An arginine, the middle one of three clustered in a short stretch of chain, marks this site on the FixG C-terminal immunoglobulin-like domain-containing protein from an unclassified Hoeflea. The binder is a nanobody, numbered sequentially along its chain. Every structure here is a prediction, and each effect on binding is judged from the modelled interface rather than measured.

Target: MNYLTIDNTGANTAEIEIQTGDSTVQHYINPEKSYETGQGYLFTLRSAEGGDLTVDISNTSEQLIHHVYIASASVTRRQRALMPGQRRTVRINGDDRFVLLPVGSREE

Starting nanobody: EVQLVESGGGLVQPGGSLRLSCTTSTSLSRLFYVGWYRQAPGKQRELVASIFSGGVTDYADSMKGRFTISRDNARNTVFLEMNNLTTEDTAVYYCNAHDLYSDDEDDGYWGQGTQVTVSS

In silico complex, binder last:
């Protein structure tokens, strides 16, 4: 099941880090390339070499809500969640990390 | 409203160790994120370490290997263990948390801080 699709539409290489239970994997997304993720507990997107990023991020799941944060050097700030089927253009400063935490439908 | 109380700060010699605590007024299961930040005089606040729901941790590059974040869900407490301290670690340390059930854009909840002073 795909969780996210990430289209790198900017000029700089992005790195996505995926926590998958007992392991962490990293993948580079070059300009004009896309990456489709599988299952993960946490997704962290950042600039591979410090240049600013422009990416289109799509929540390609049918049911998962991605809680979204921008982690800068001085603060982690909650952003609007990315709901199933939603797509968002994100600009990421070379020093920032864009963090996505997938959860199922909101249940207690 | 979530309240956070930091404790465990104090004076320590270079090379020493210290363990900070952040006690929350709610169950940690309601918090998807708890992070430690620090601010030295005249400096910008900076991230030290974070722990997300499910136990995933993240560290600032300069802190890797020296600092460890952990949690005790039964005591609603998140810890920061700091080893091999230097004078550059002197700062007020703040705990920050985000509520799992909020959909609003926000900076989360902050404690009032605990002072760590490293001096010979």

Replacements are always in the binder, and the residues they touch belong to the target.

## F52->I

The first mutant changes F52 in CDR2, whose contacts are unknown because the starting design has no reliable pose. Computed binding is essentially unchanged. The mutant also fails to settle on the target, so the start remains the running best.

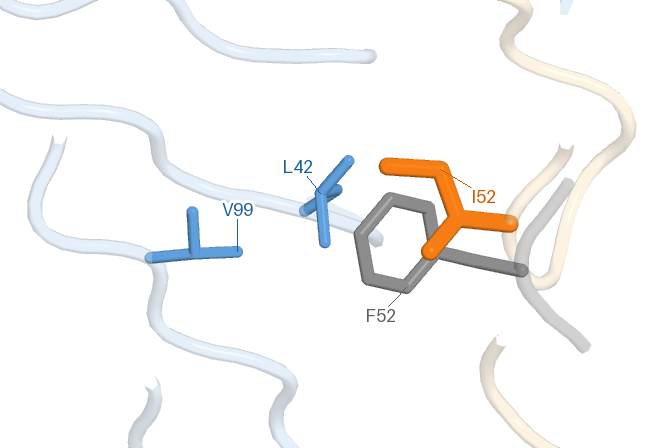
F52->I near target L42 and V99, with the old side chain gray, the new one orange and target residues blue. Dashes in these pictures mark polar contacts in a single prediction; the text counts only contacts that most of the models share.

## F32->D

F32 in CDR1 likewise has no assignable partners. Its replacement brings a large predicted gain and becomes the running best. A definite pose emerges: D32 hydrogen-bonds to H67 and Y69, rests against H67 and L101, and forms a salt bridge with R78, the central arginine. A compact polar group probably suits these neighbors better than a phenyl ring.

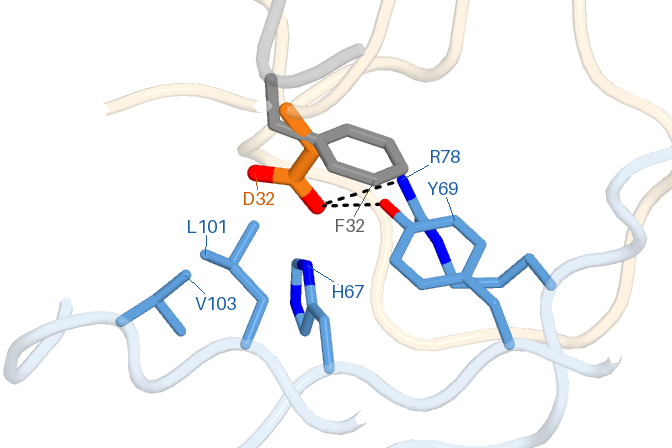
F32->D with target H67, Y69, R78 and L101.

## H98->E

In CDR3, H98 lies against Y69 and R78 and hydrogen-bonds to the backbone of T76. With glutamate, the modelled interaction gets much weaker. No dependable pose remains, suggesting that a ring matters more here than a charge complementary to the arginine.

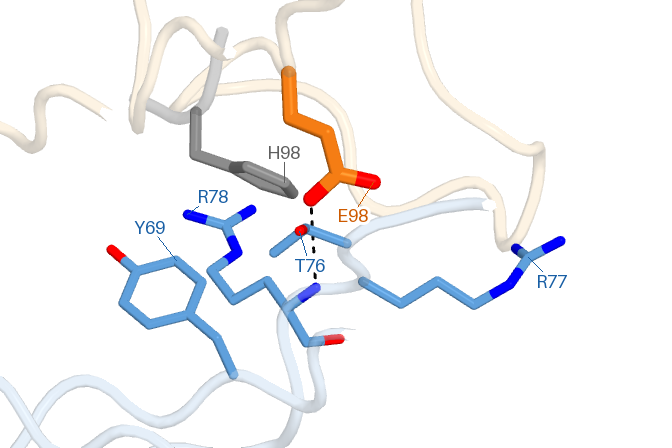
H98->E with target Y69, T76, R77 and R78.

## F52->K

In the running best, F52 covers L42, Y69 and V99. The predicted effect of lysine is strongly negative. The pose becomes uncertain, plausibly because a flexible, charged chain is a poor cover for this hydrophobic patch.

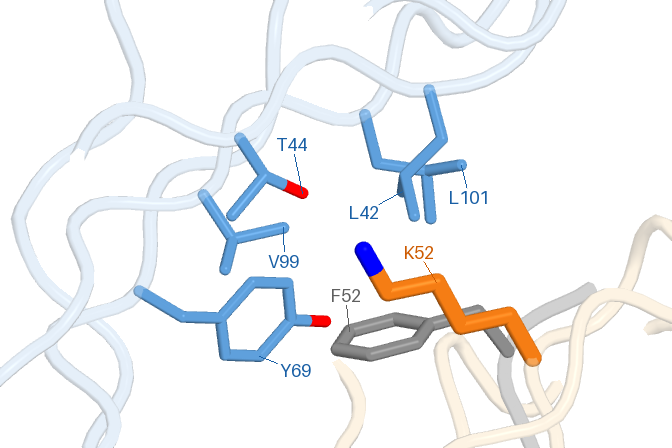
F52->K, overlaid on the earlier pose, with target L42, Y69 and V99.

## Y33->N + E105->N

Y33 in CDR1 packs and hydrogen-bonds with T76, while E105 in CDR3 leans on Q79. Computed binding goes down sharply. N33 bonds to Y69 instead, and N105 bonds to Q79 and, through its backbone, to R78. Losing the ring or the negative charge may outweigh these new bonds, but the two effects cannot be separated.

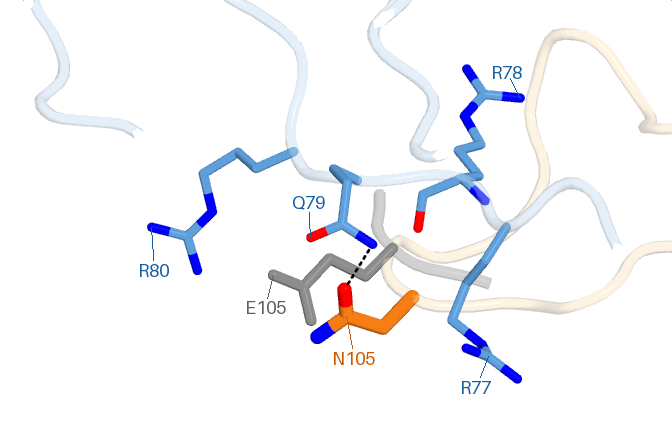
E105->N with target R77, R78, Q79 and R80.

## F52->R + S53->Y

This mutant alters F52, on the L42, Y69 and V99 patch, and S53, which only grazes L101. The result is a large predicted loss. No trustworthy pose is found. The earlier lysine points to the charge at position 52, though the tyrosine may contribute.

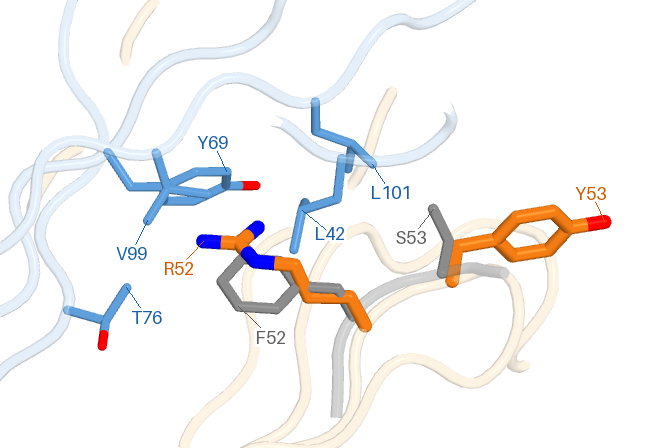
F52->R + S53->Y, overlaid on the earlier pose, with target L42, Y69, V99 and L101.

## H98->Y

Tyrosine replaces the histidine that touches Y69, R78 and the T76 backbone. The modelled interaction gets stronger, making this the running best. Y98 spreads over Y69, T76, R77 and R78 and hydrogen-bonds to the backbones of T76 and R78, while binder D106 gains a salt bridge to R78. The larger ring and its hydroxyl seem to fit the strand more fully.

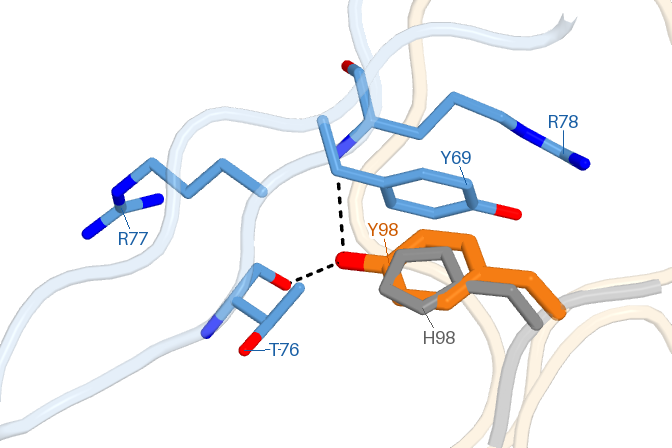
H98->Y with target Y69, T76, R77 and R78.

## F52->W + S53->R

Again the starting points are F52 on L42, Y69 and V99, and S53 at the edge of L101. Computed binding goes up, and both replacements are carried forward. W52 extends its coverage to T76 and L101, while R53 lies along L101 and bonds to the P102 backbone. Binder D99 also gains a salt bridge to R78, although binder D32 and L100 lose some packing. Broader coverage probably helps, but neither replacement can be credited alone.

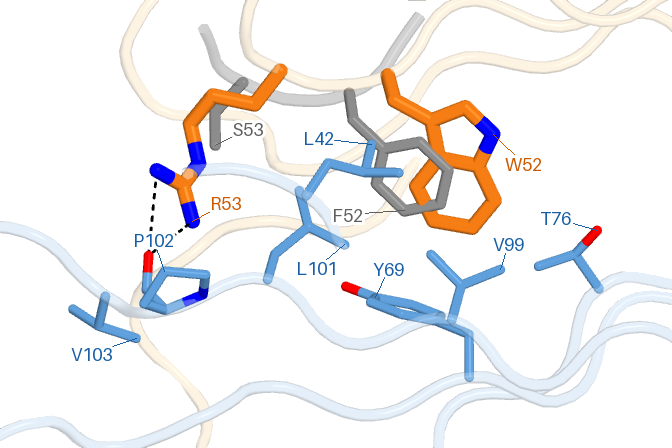
F52->W + S53->R with target L42, Y69, T76, V99, L101 and P102.

## D99->F

D99 in CDR3 holds R78 through a backbone hydrogen bond and a salt bridge. Phenylalanine leaves predicted binding about level, and the running best stands. Only the backbone bond survives. The bridge appears dispensable, perhaps because binder D32 and D106 also pair with R78.

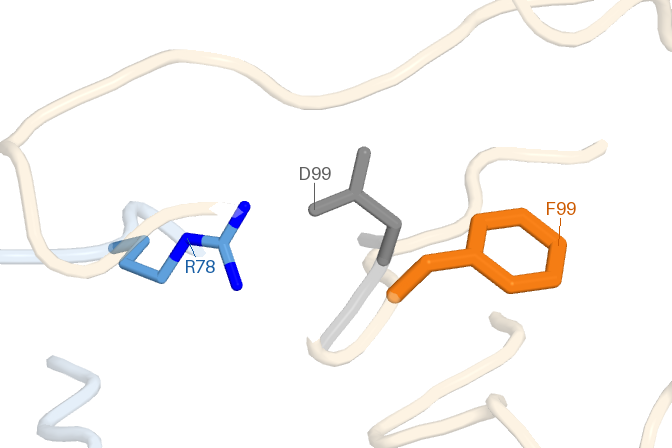
D99->F with target R78.

## V56->I

V56 in CDR2 sits against Q19 and L42. The predicted effect is neutral, so valine stays. Isoleucine meets the same partners, and its extra carbon apparently adds little.

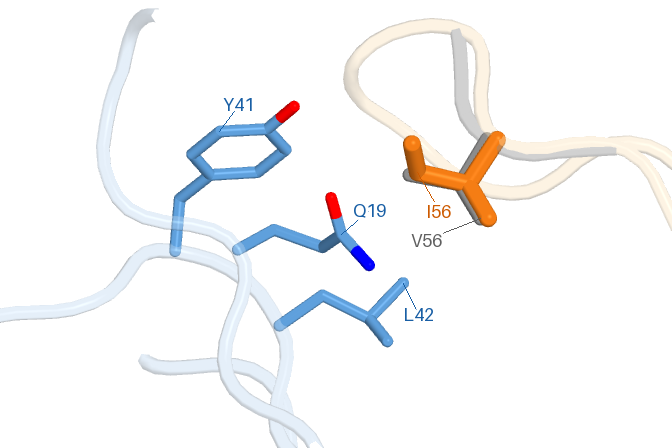
V56->I with target Q19, Y41 and L42.

## D107->Y

D107 in CDR3 forms a salt bridge with R77. A large predicted loss follows its replacement. The complex no longer has a reliable pose, which suggests that this charge pair anchors the loop, or that a bulky ring does not fit.

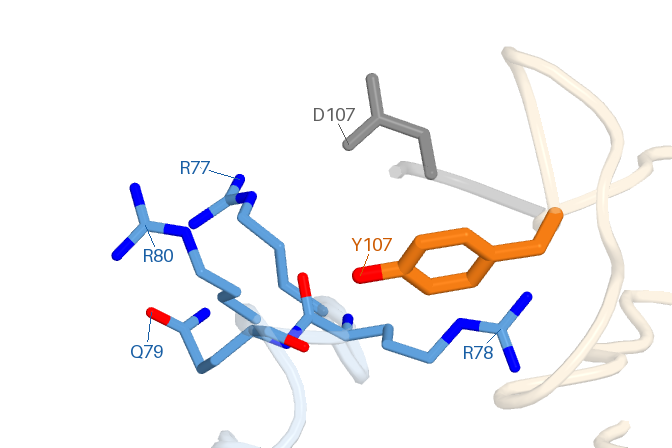
D107->Y, overlaid on the earlier pose, with target R77, R78, Q79 and R80.

## D32->W + G54->F

D32 bonds to H67, Y69 and R78, and G54 in CDR2 hardly reaches Y41. The modelled interaction gets far weaker. W32 contacts H67, Y69, L101 and V103 without the polar bonds, and F54 meets Y41. Binder R53 loses L101 and P102, and binder S102 loses H67. The added bulk may displace neighboring contacts, though either ring could be responsible.

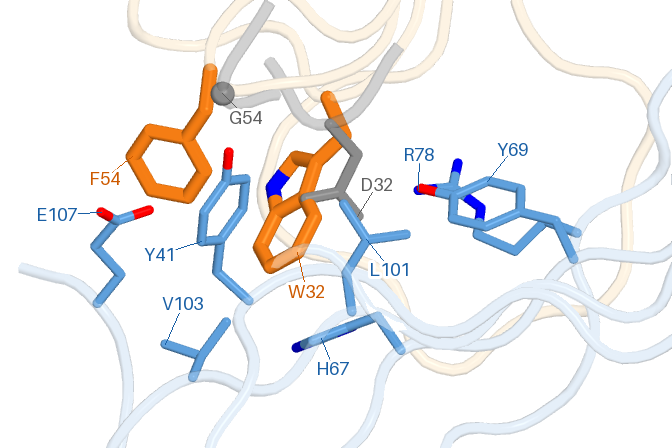
D32->W + G54->F with target Y41, H67, Y69, R78, L101 and V103.

## D103->E

D103 in CDR3 hydrogen-bonds to H67, pairs with R106, and meets A81 through packing and a backbone bond. Computed binding holds steady, and aspartate is kept. E103 retains A81 and reaches I65 but gives up H67 and R106, while binder S102 loses its bonds. The contacts do not explain why this costs so little.

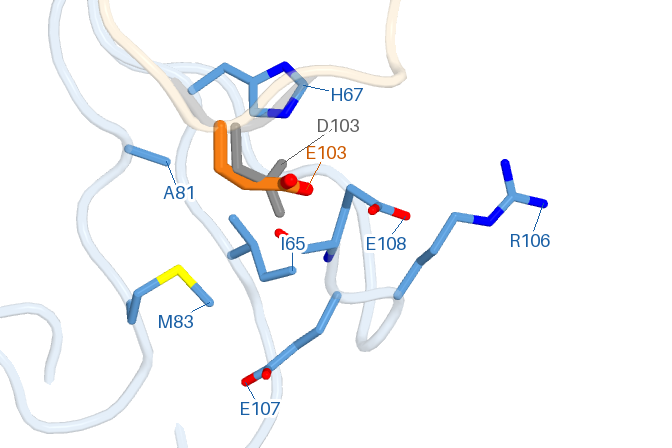
D103->E with target I65, H67, A81 and R106.

## G54->Q + Y101->M

G54 is barely in contact with Y41, and Y101 in CDR3 makes a backbone hydrogen bond with R106. There is no clear predicted gain or loss, so neither replacement is kept. Q54 settles against Y41, while M101 only brushes R106. Small gains and losses elsewhere may cancel.

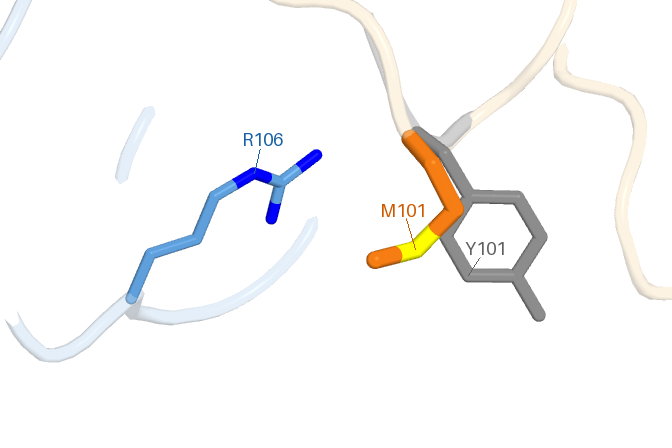
Y101->M with target R106.

## D32->H + L100->T

D32 engages H67, Y69 and R78, while L100 in CDR3 has a backbone hydrogen bond with R106. The modelled interaction is about as strong as before, and the running best is unchanged. H32 lacks the salt bridge but bonds to Y69 and packs against H67, Y69 and L101. T100 skims H67 and V103. Modest size and hydrogen bonding may therefore matter more than charge at position 32.

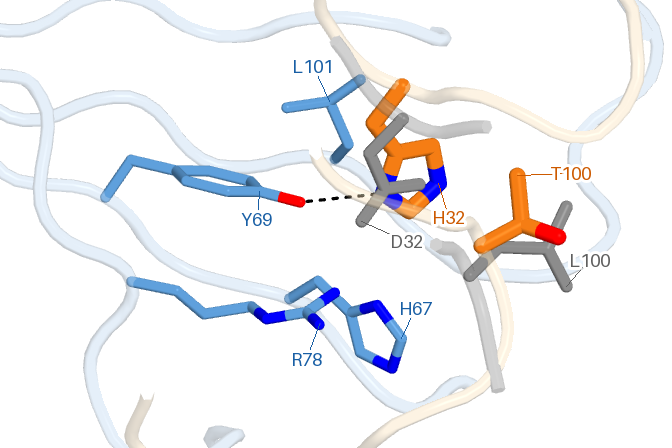
D32->H + L100->T with target H67, Y69, R78 and L101.

## D106->F + D107->W

D106 holds R78 by a salt bridge and a backbone bond, and D107 pairs with R77. The predicted effect is strongly negative. The nanobody adopts a different pose, with F106 against T24 and W107 lacking a steady partner. Trading both acids for rings likely removes the loop's hold on the arginines.

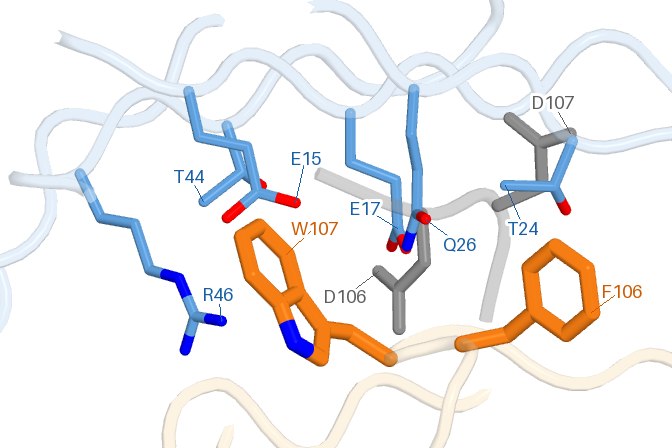
D106->F + D107->W, with the old binder overlaid on the new pose, near target T24, Q26, T44 and R46.

## What the target asks of a binder

The best design carries F32->D + F52->W + S53->R + H98->Y. It has a confidently modelled interface and a large predicted gain over the start.

Final nanobody: EVQLVESGGGLVQPGGSLRLSCTTSTSLSRLDYVGWYRQAPGKQRELVASIWRGGVTDYADSMKGRFTISRDNARNTVFLEMNNLTTEDTAVYYCNAYDLYSDDEDDGYWGQGTQVTVSS

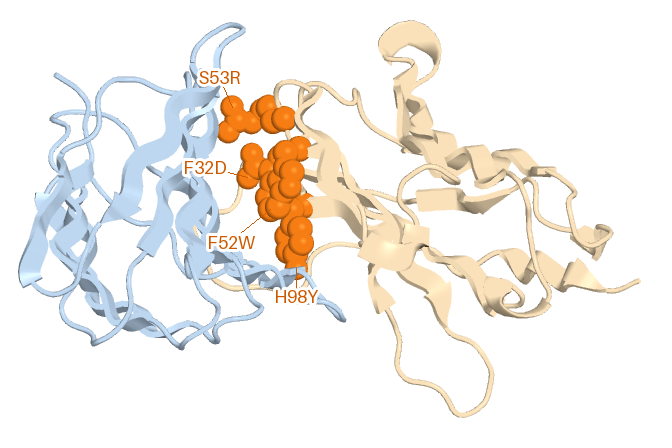
The final complex, with the target pale blue, the binder pale orange and the changed side chains as orange spheres.

The predictions favor a compact hydrogen-bonding residue at binder position 32, facing target H67 and Y69, and tyrosine at 98, lying along target T76 to R78. They favor a large aromatic at 52 over the L42, Y69 and V99 patch, with tryptophan doing best in company with arginine at 53. Aspartates at 106 and 107 meet target R78 and R77. Binder Y33 is worth keeping against T76, where framework Y37 also binds, though it was never changed alone.

Binder positions 56, 99 and 103 tolerate the replacements tried, as do 54, 100 and 101 in certain pairs. The predictions argue against positive charge at 52, glutamate at 98, large rings at 32 and 54 together, and aromatics in place of the acid at 107, alone or with 106.